The target is a MaoC-like domain-containing protein from Chloroflexota.

Target sequence: MVIIMKTKLEIIITQKMIDDYAEASKDYNPIHIDEEFAKKSIFKSRIAHGMLTLSIVMEFLYKNLNSEWYRSSTLETRFKNPVYPNEKLIIEYDLNKLSKNNKIIVKCHKENGDEILTTILVL

Starting minibinder: QSPMDIFLNPAKRLGDKMGMPIKEYKKVYINEKGDFVAVAEVEVKGYKFLLTITQRVDGDFLIELKELN

Predicted starting complex, target first:
Amino acid sequence: MVIIMKTKLEIIITQKMIDDYAEASKDYNPIHIDEEFAKKSIFKSRIAHGMLTLSIVMEFLYKNLNSEWYRSSTLETRFKNPVYPNEKLIIEYDLNKLSKNNKIIVKCHKENGDEILTTILVL
Amino acid sequence: QSPMDIFLNPAKRLGDKMGMPIKEYKKVYINEKGDFVAVAEVEVKGYKFLLTITQRVDGDFLIELKELN
């Protein structure tokens, strides 16, 4: 039986969170932490690590699904768009896809609907 | 830092966030497609799993869990 604790999470990723993640992960790519470098990039600004966003999604999954997803599962994450500091992100399940394929789809998107990443969990 | 370390450090952090702390990697390699692959044995509530984390060349991630007997 699927246990649904919380189906949606809203979070804001700040530059402080990005800087802290860079230190914790040792991923100091200047695109994330150096404003002058990032201004010259195609993004025109610093962006969050994709892995920071993924770690937030995975923590949400861990805390909101029962232990059934551990048994034998595959998670595939595809990144779509960058995350800029202070953007509001929405992480939510598509609960209607638990049917015959044993899939759980989690999407992370911006407030305006732009997709950040999609994680597909197959049990 | 090397490209491999840039993968391995976040992968370890990801294990922590998933409740599957990685104490050490069993296997670390680059596959035929150029993907970074890390394999660890992890334990959750007394059950053992083989955790495989793959960062694909295009930046997508694959996480695979297999329960060990």
């Amino acid at each position: 039986m699927v246990i649904i604790m919380k189906t949606k999470l809203e979070i804001i990723i700040t530059q402080k969170m990005i800087d802290d993640y860079a230190e914790a992960s040792k991923d100091y790519n200047p695109i994330h932490i150096d404003e002058e470098f990032a201004k010259k990039s195609i993004f025109k600004s610093r962006i969050a690590h994709g892995m920071l966003t993924l770690s937030i999604v995975m923590e949400f999954l861990y805390k909101n699904l029962n232990s059934e997803w551990y048994r034998s599962s595959t998670l595939e994450t595809r990144f779509k768009n960058p995350v800029y500091p202070n953007e509001k992100l929405i992480i939510e399940y598509d609960l209607n896809k638990l049917s015959k394929n044993n899939k759980i789809i989690v999407k992370c998107h911006k407030e305006n609907g732009d997709e950040i990443l999609t994680t597909i969990l197959v049990l | 830092q090397s490209p491999m370390d840039i993968f391995l450090n976040p992968a370890k952090r990801l294990g922590d966030k998933m409740g599957m702390p990685i104490k050490e990697y069993k296997k670390v390699y680059i596959n035929e497609k150029g993907d970074f692959v890390a394999v660890a044995e992890v334990e959750v509530k007394g059950y053992k799993f083989l955790l495989t984390i793959t960062q694909r060349v295009d930046g997508d991630f694959l996480i695979e869990l297999k329960e060990l007997n």

Every structure and binding outcome here is a computed prediction, not a measurement.

## L65V

Binder L65, on strand 4, rests against target Y70 and shares a backbone hydrogen bond with target S73. I'm tempted to drop L65V from the panel. Would that mean missing a better predicted binder?

Prediction: No, drop it; binding declines sharply.

The variant has no reliable pose, so its contacts cannot be read. Valine suits a strand, but it may be too short to fill the space beside target Y70.

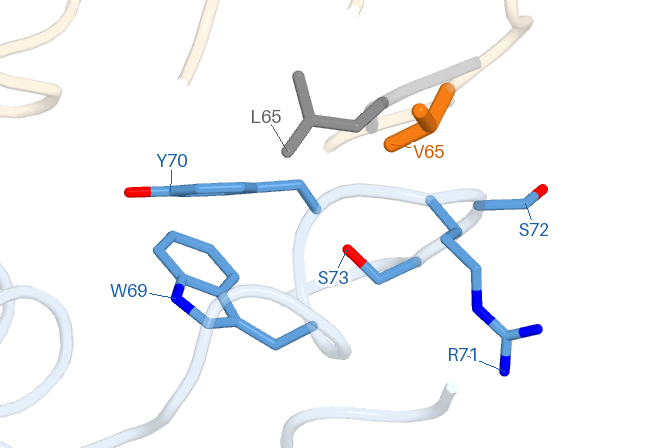
L65V laid onto the baseline's pose near target W69 to S73, with the old side chain gray, the new one orange and target residues blue. The close-ups each come from a single predicted structure, whose polar contacts are dashed; the discussion ignores those that don't recur across predictions.

## R13I

Binder R13, on helix 1, touches target A24. Which better describes the modelled R13I variant: a stronger binder than the baseline, or a weaker one?

Prediction: A stronger binder.

Isoleucine keeps target A24 and adds Y21 and S25, although binder L14 loses target M51. A compact, branched hydrophobic group probably fits this patch better than a long, charged one. R13I joins the baseline.

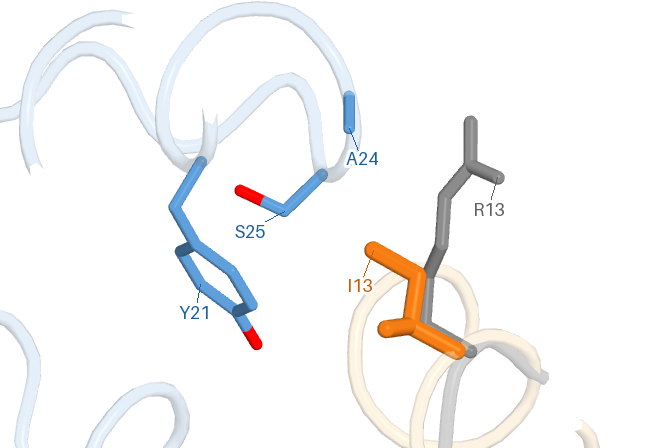
R13I beside target Y21, A24 and S25.

## D60S

On strand 4, binder D60 forms a salt bridge with target R78 but also sits near the negative charge of target E76. Can D60S be expected to benefit engagement of the target?

Prediction: Yes, it is beneficial.

Serine still lies against target R78, which now pairs with binder D58. The likely gain is relief from repulsion by target E76, a reminder to check every charge around a salt bridge. D60S is carried forward with R13I.

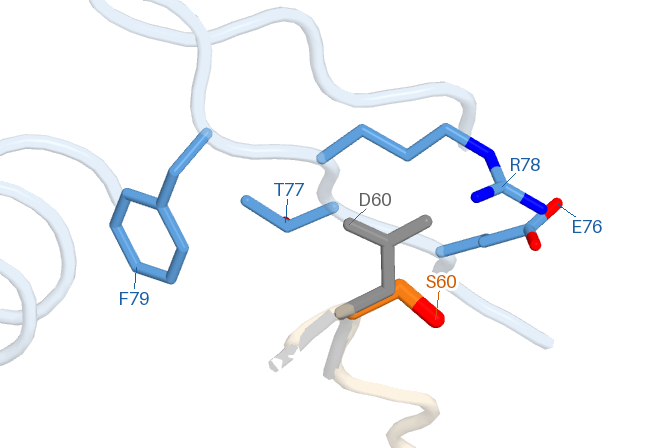
D60S with target E76, T77, R78 and F79.

## K17T

Binder K17 reaches from helix 1 to target S55 and E59. Is the K17T variant expected to bind the target worse?

Prediction: Yes, worse.

Threonine only grazes those residues, and binder F49 loses target R71. Lysine's reach and positive charge probably suit the acidic E59, and threonine is also less comfortable in a helix. The baseline keeps K17.

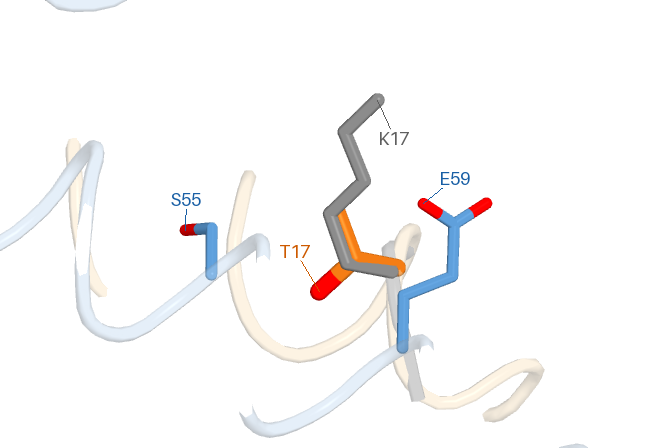
K17T alongside target S55 and E59.

## N9K

Binder N9, also on helix 1, sits against target S25 and hydrogen-bonds to its backbone. If I leave N9K out, am I missing a better predicted binder?

Prediction: No, leave it out; binding declines.

Lysine touches target S25 and K26 but lacks the hydrogen bond. That loss, perhaps together with bringing two positive side chains close, may explain the decline.

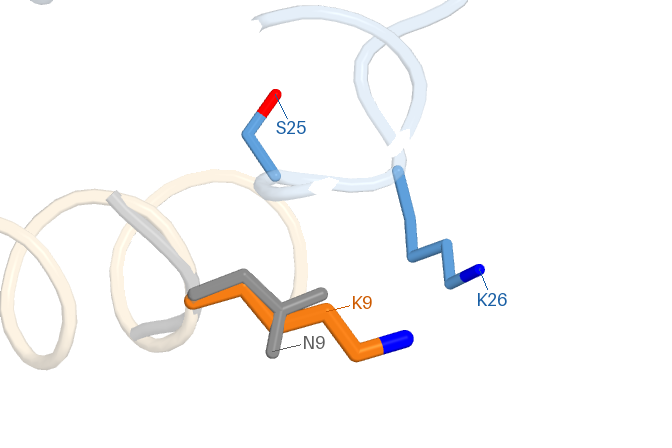
N9K next to target S25 and K26.

## G19N

Binder G19 lies in the loop just after helix 1 and only brushes target Y62. Is G19N modelled as a stronger binder than the baseline, or a weaker one?

Prediction: A much weaker one.

Asparagine settles against target Y62, and binder K17 gains a salt bridge with target E59, so the contacts do not explain the result. The turn may need a backbone shape that glycine adopts most easily. G19 stays.

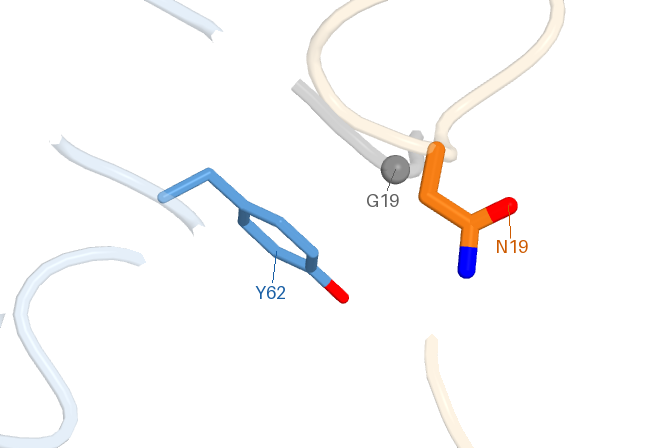
G19N with target Y62.

## R56L

Binder R56, on strand 3, forms a salt bridge with target E76 while lying near the positive target R78. Can R56L be regarded as beneficial for predicted binding?

Prediction: No, it is highly detrimental.

Leucine finds no consistent partner on the target, though binder L65 picks up target W69. The attraction to E76 apparently outweighs any repulsion from R78, and the baseline retains its arginine.

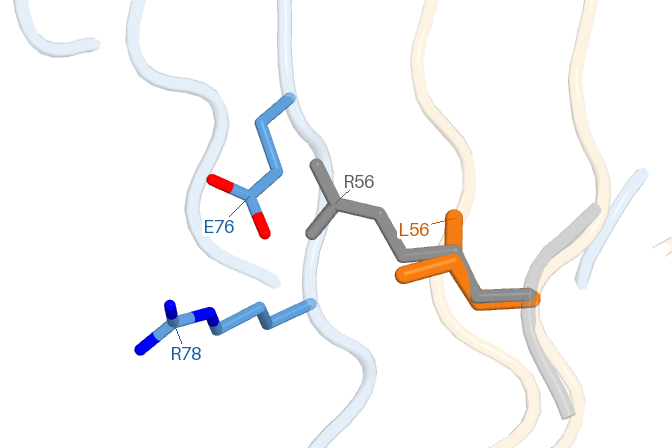
R56L shown with target E76 and R78.

## G19F

Return to binder G19 and its faint contact with target Y62. Should we expect the aromatic replacement G19F to bind worse?

Prediction: Yes, far worse.

The ring makes no lasting contact and the binder shifts. Binder I13 loses target S25 and binder L14 loses target L54 and S55, while binder I63 gains target L54. A bulky residue may distort the turn and displace the helix, so glycine remains.

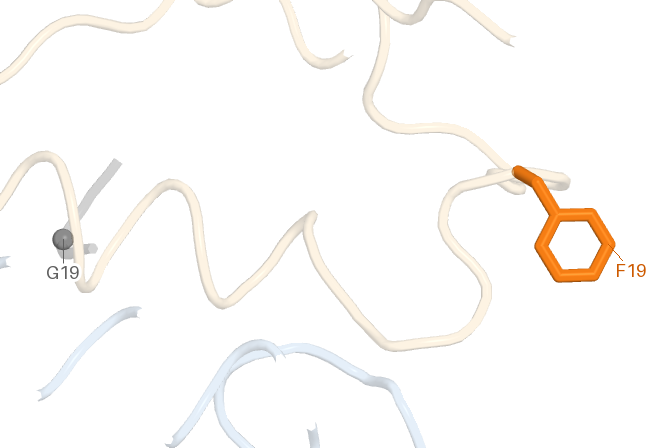
G19F, with the baseline laid onto the variant's pose and no target residue near enough to draw.

## M18R

Binder M18, at the end of helix 1, nestles against target M58. Suppose I drop M18R: do I lose a better predicted binder?

Prediction: No, drop it; binding falls steeply.

The binder moves, leaving arginine just skimming target A24. Binder N9 lets go of target S25, and binder P10 of target M51. A charge is probably poorly tolerated on the hydrophobic surface that methionine covers.

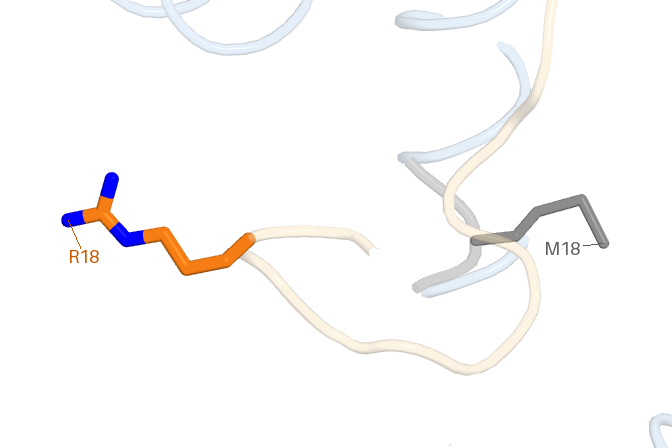
M18R, with the baseline overlaid on the variant's pose and no target residue in drawing range.

## F49I

Binder F49, on strand 3, leans on target R71. Which should we expect of F49I: stronger binding than the baseline, or weaker?

Prediction: Much stronger binding.

Isoleucine touches the same arginine, and the contact changes lie elsewhere. Binder P10 gains target S25, binder M20 regains target W69, and binder K17 forms a salt bridge with target E59, while binder F61 loses target F79. The smaller, strand-favoring side chain may let the whole binder seat better. F49I joins R13I/D60S in the baseline.

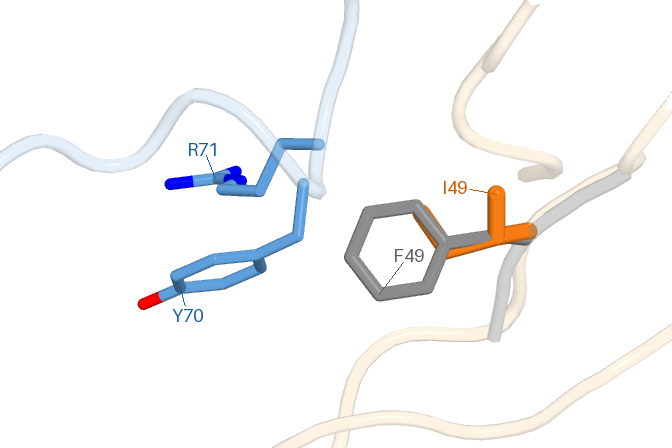
F49I beside target Y70 and R71.

## G19Y

In this baseline, binder G19 still makes only glancing contact with target Y62. Can G19Y be expected to help engage the target?

Prediction: No, it is strongly detrimental.

Tyrosine holds no stable contact, the pose changes, and binder N9 and P10 both leave target S25. Binder F61 recovers target F79, but the replacement is rejected. As with asparagine and phenylalanine, the likely problem is a turn that needs glycine.

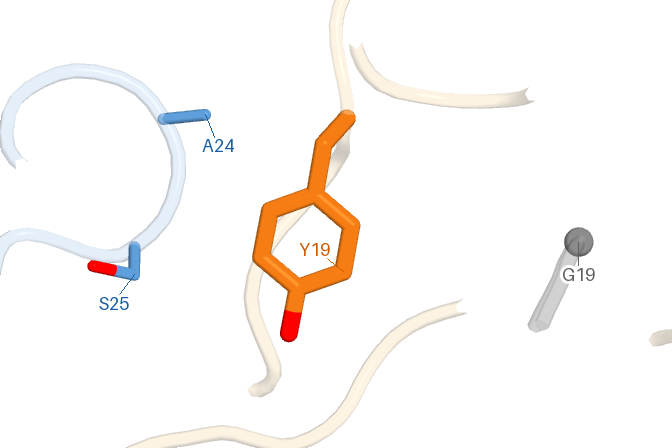
G19Y with target A24 and S25, the baseline laid onto the variant's pose.

## L14E

Binder L14, on helix 1, lies against target L54, S55 and M58. Is L14E predicted to bind the target worse?

Prediction: Yes, much worse.

Glutamate has no steady partner, and the binder repositions, with N9 and P10 losing target S25 as binder F61 regains target F79. Burying a carboxylate on this largely nonpolar patch is probably too costly. L14 is kept.

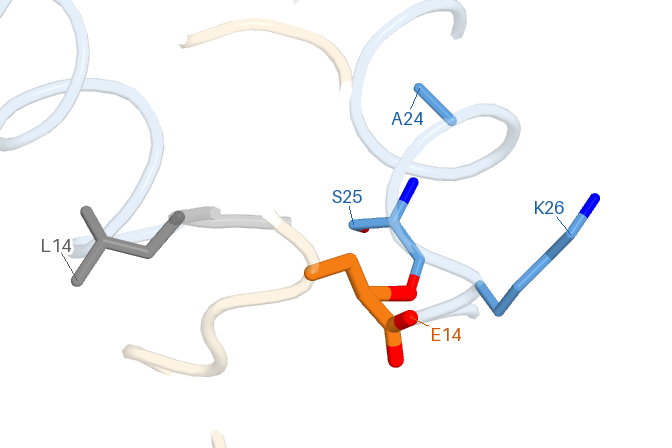
L14E with target A24, S25 and K26, the baseline overlaid on the variant's pose.

## G59E

Binder G59, at the start of strand 4, scarcely reaches target F79. I'm tempted to skip G59E. Would I be passing over a better predicted binder?

Prediction: No, it binds about the same.

Glutamate also just brushes target F79. Its charge presumably stays in solvent, where it neither helps nor harms. The baseline is unchanged.

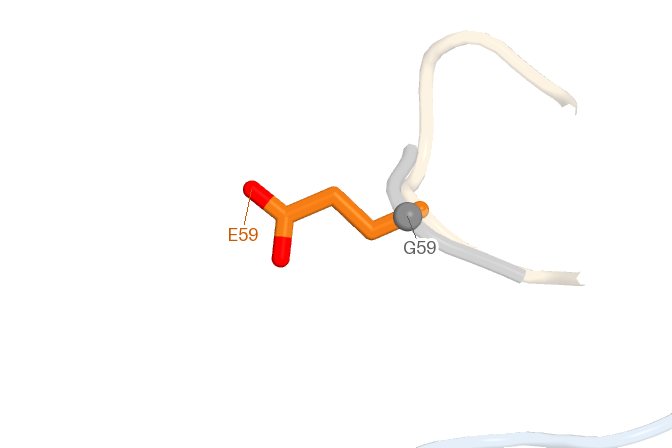
G59E, with no target residue close enough to be drawn.

## I13V

Binder I13 covers target Y21, A24 and S25 from helix 1. Is the modelled I13V variant a stronger binder than the baseline, or a weaker one?

Prediction: Neither; it binds about equivalently.

Valine covers the same patch, which suggests that a smaller branched group suffices. Binder N9 trades target S25, hydrogen bond included, for target K26, which binder Q1 releases. That bond therefore seems dispensable here, and its loss alone may not explain N9K. Isoleucine stays.

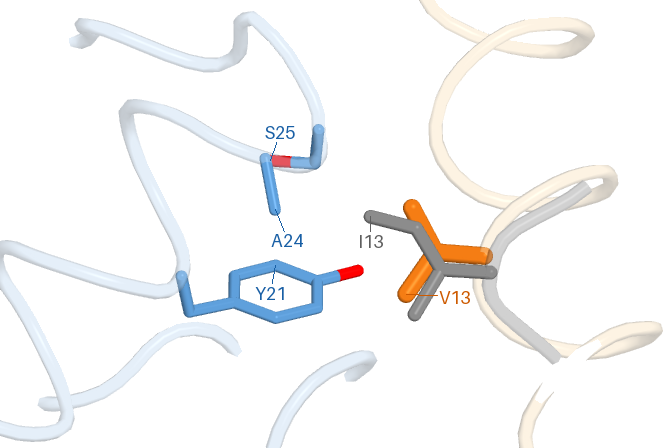
I13V against target Y21, A24 and S25.

## K66T

Binder K66, on strand 4, has only marginal contact with target R71. Can K66T be counted as beneficial for predicted binding?

Prediction: No, it is inconsequential.

Threonine's contact with target R71 is just as slight. Side chains alternate faces along a strand, and this one probably points away from the main interface. The replacement is not carried forward.

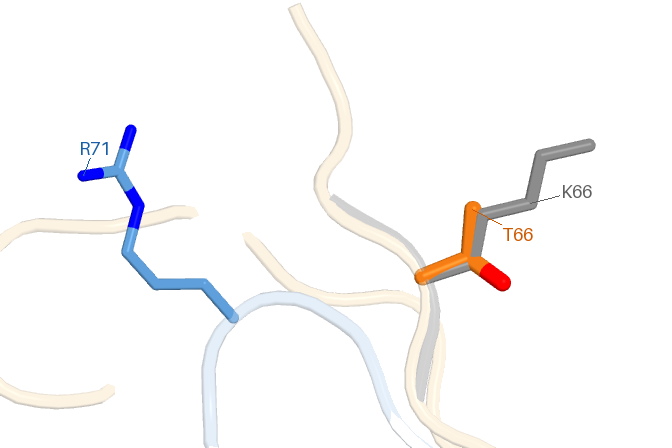
K66T near target R71.

## S60T

Binder S60, on strand 4, rests against target R78. Is the S60T variant expected to bind worse?

Prediction: No, about equally.

Threonine keeps that contact, and the salt bridge from binder D58 to target R78 disappears without evident cost. This supports the idea that removing the negative charge is what matters at binder position 60. Serine is retained.

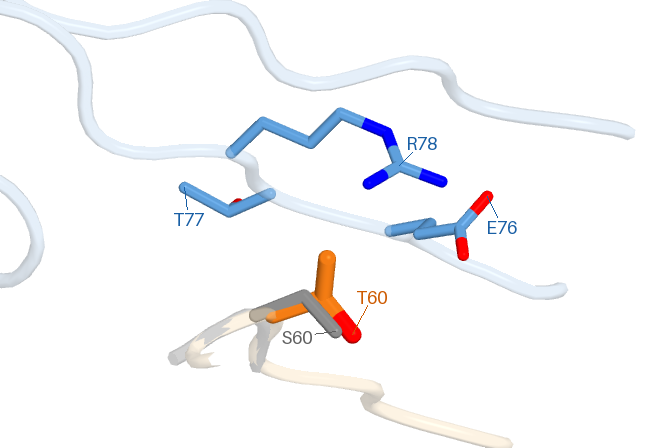
S60T with target E76, T77 and R78.

## What the target wants

The best design overall is R13I/D60S/F49I, which is predicted to bind far better than the start, with a confidently modelled interface.

Its sequence: QSPMDIFLNPAKILGDKMGMPIKEYKKVYINEKGDFVAVAEVEVKGYKILLTITQRVDGSFLIELKELN

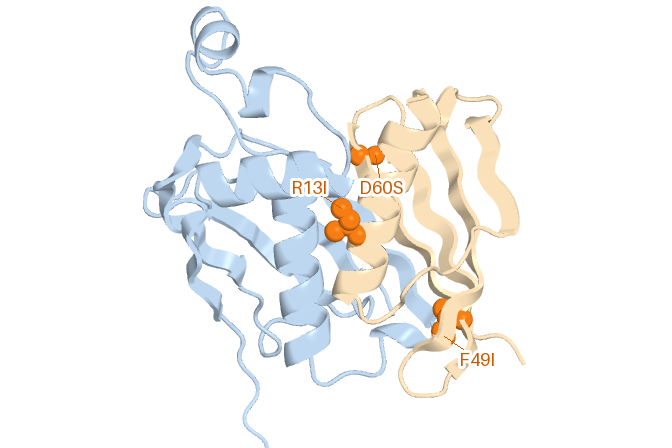
The final complex, with the target pale blue, the binder pale orange and the R13I/D60S/F49I side chains as orange spheres.

The predictions favor a binder whose helix presents a hydrophobic face: isoleucine or valine at 13 for target Y21, A24 and S25, with L14 and M18 covering the surface around target M58. Binder N9 and K17 flank that face, meeting target S25 and E59 respectively, and the following turn does best with glycine at 19.

In the sheet, binder F61, I63, L65 and E67 pair through their backbones with target T77, L75, S73 and R71. The predictions favor leucine over valine at binder position 65 and isoleucine over phenylalanine at 49. Near target E76, they favor arginine at binder position 56 and a small neutral residue, serine or threonine, at 60. Binder positions 59 and 66 tolerate the replacements tried.

On the binder, the predictions argue against charge at 14 or 18, an acid at 60, lysine at 9, shorter side chains at 17 or 65, and giving up G19 or R56.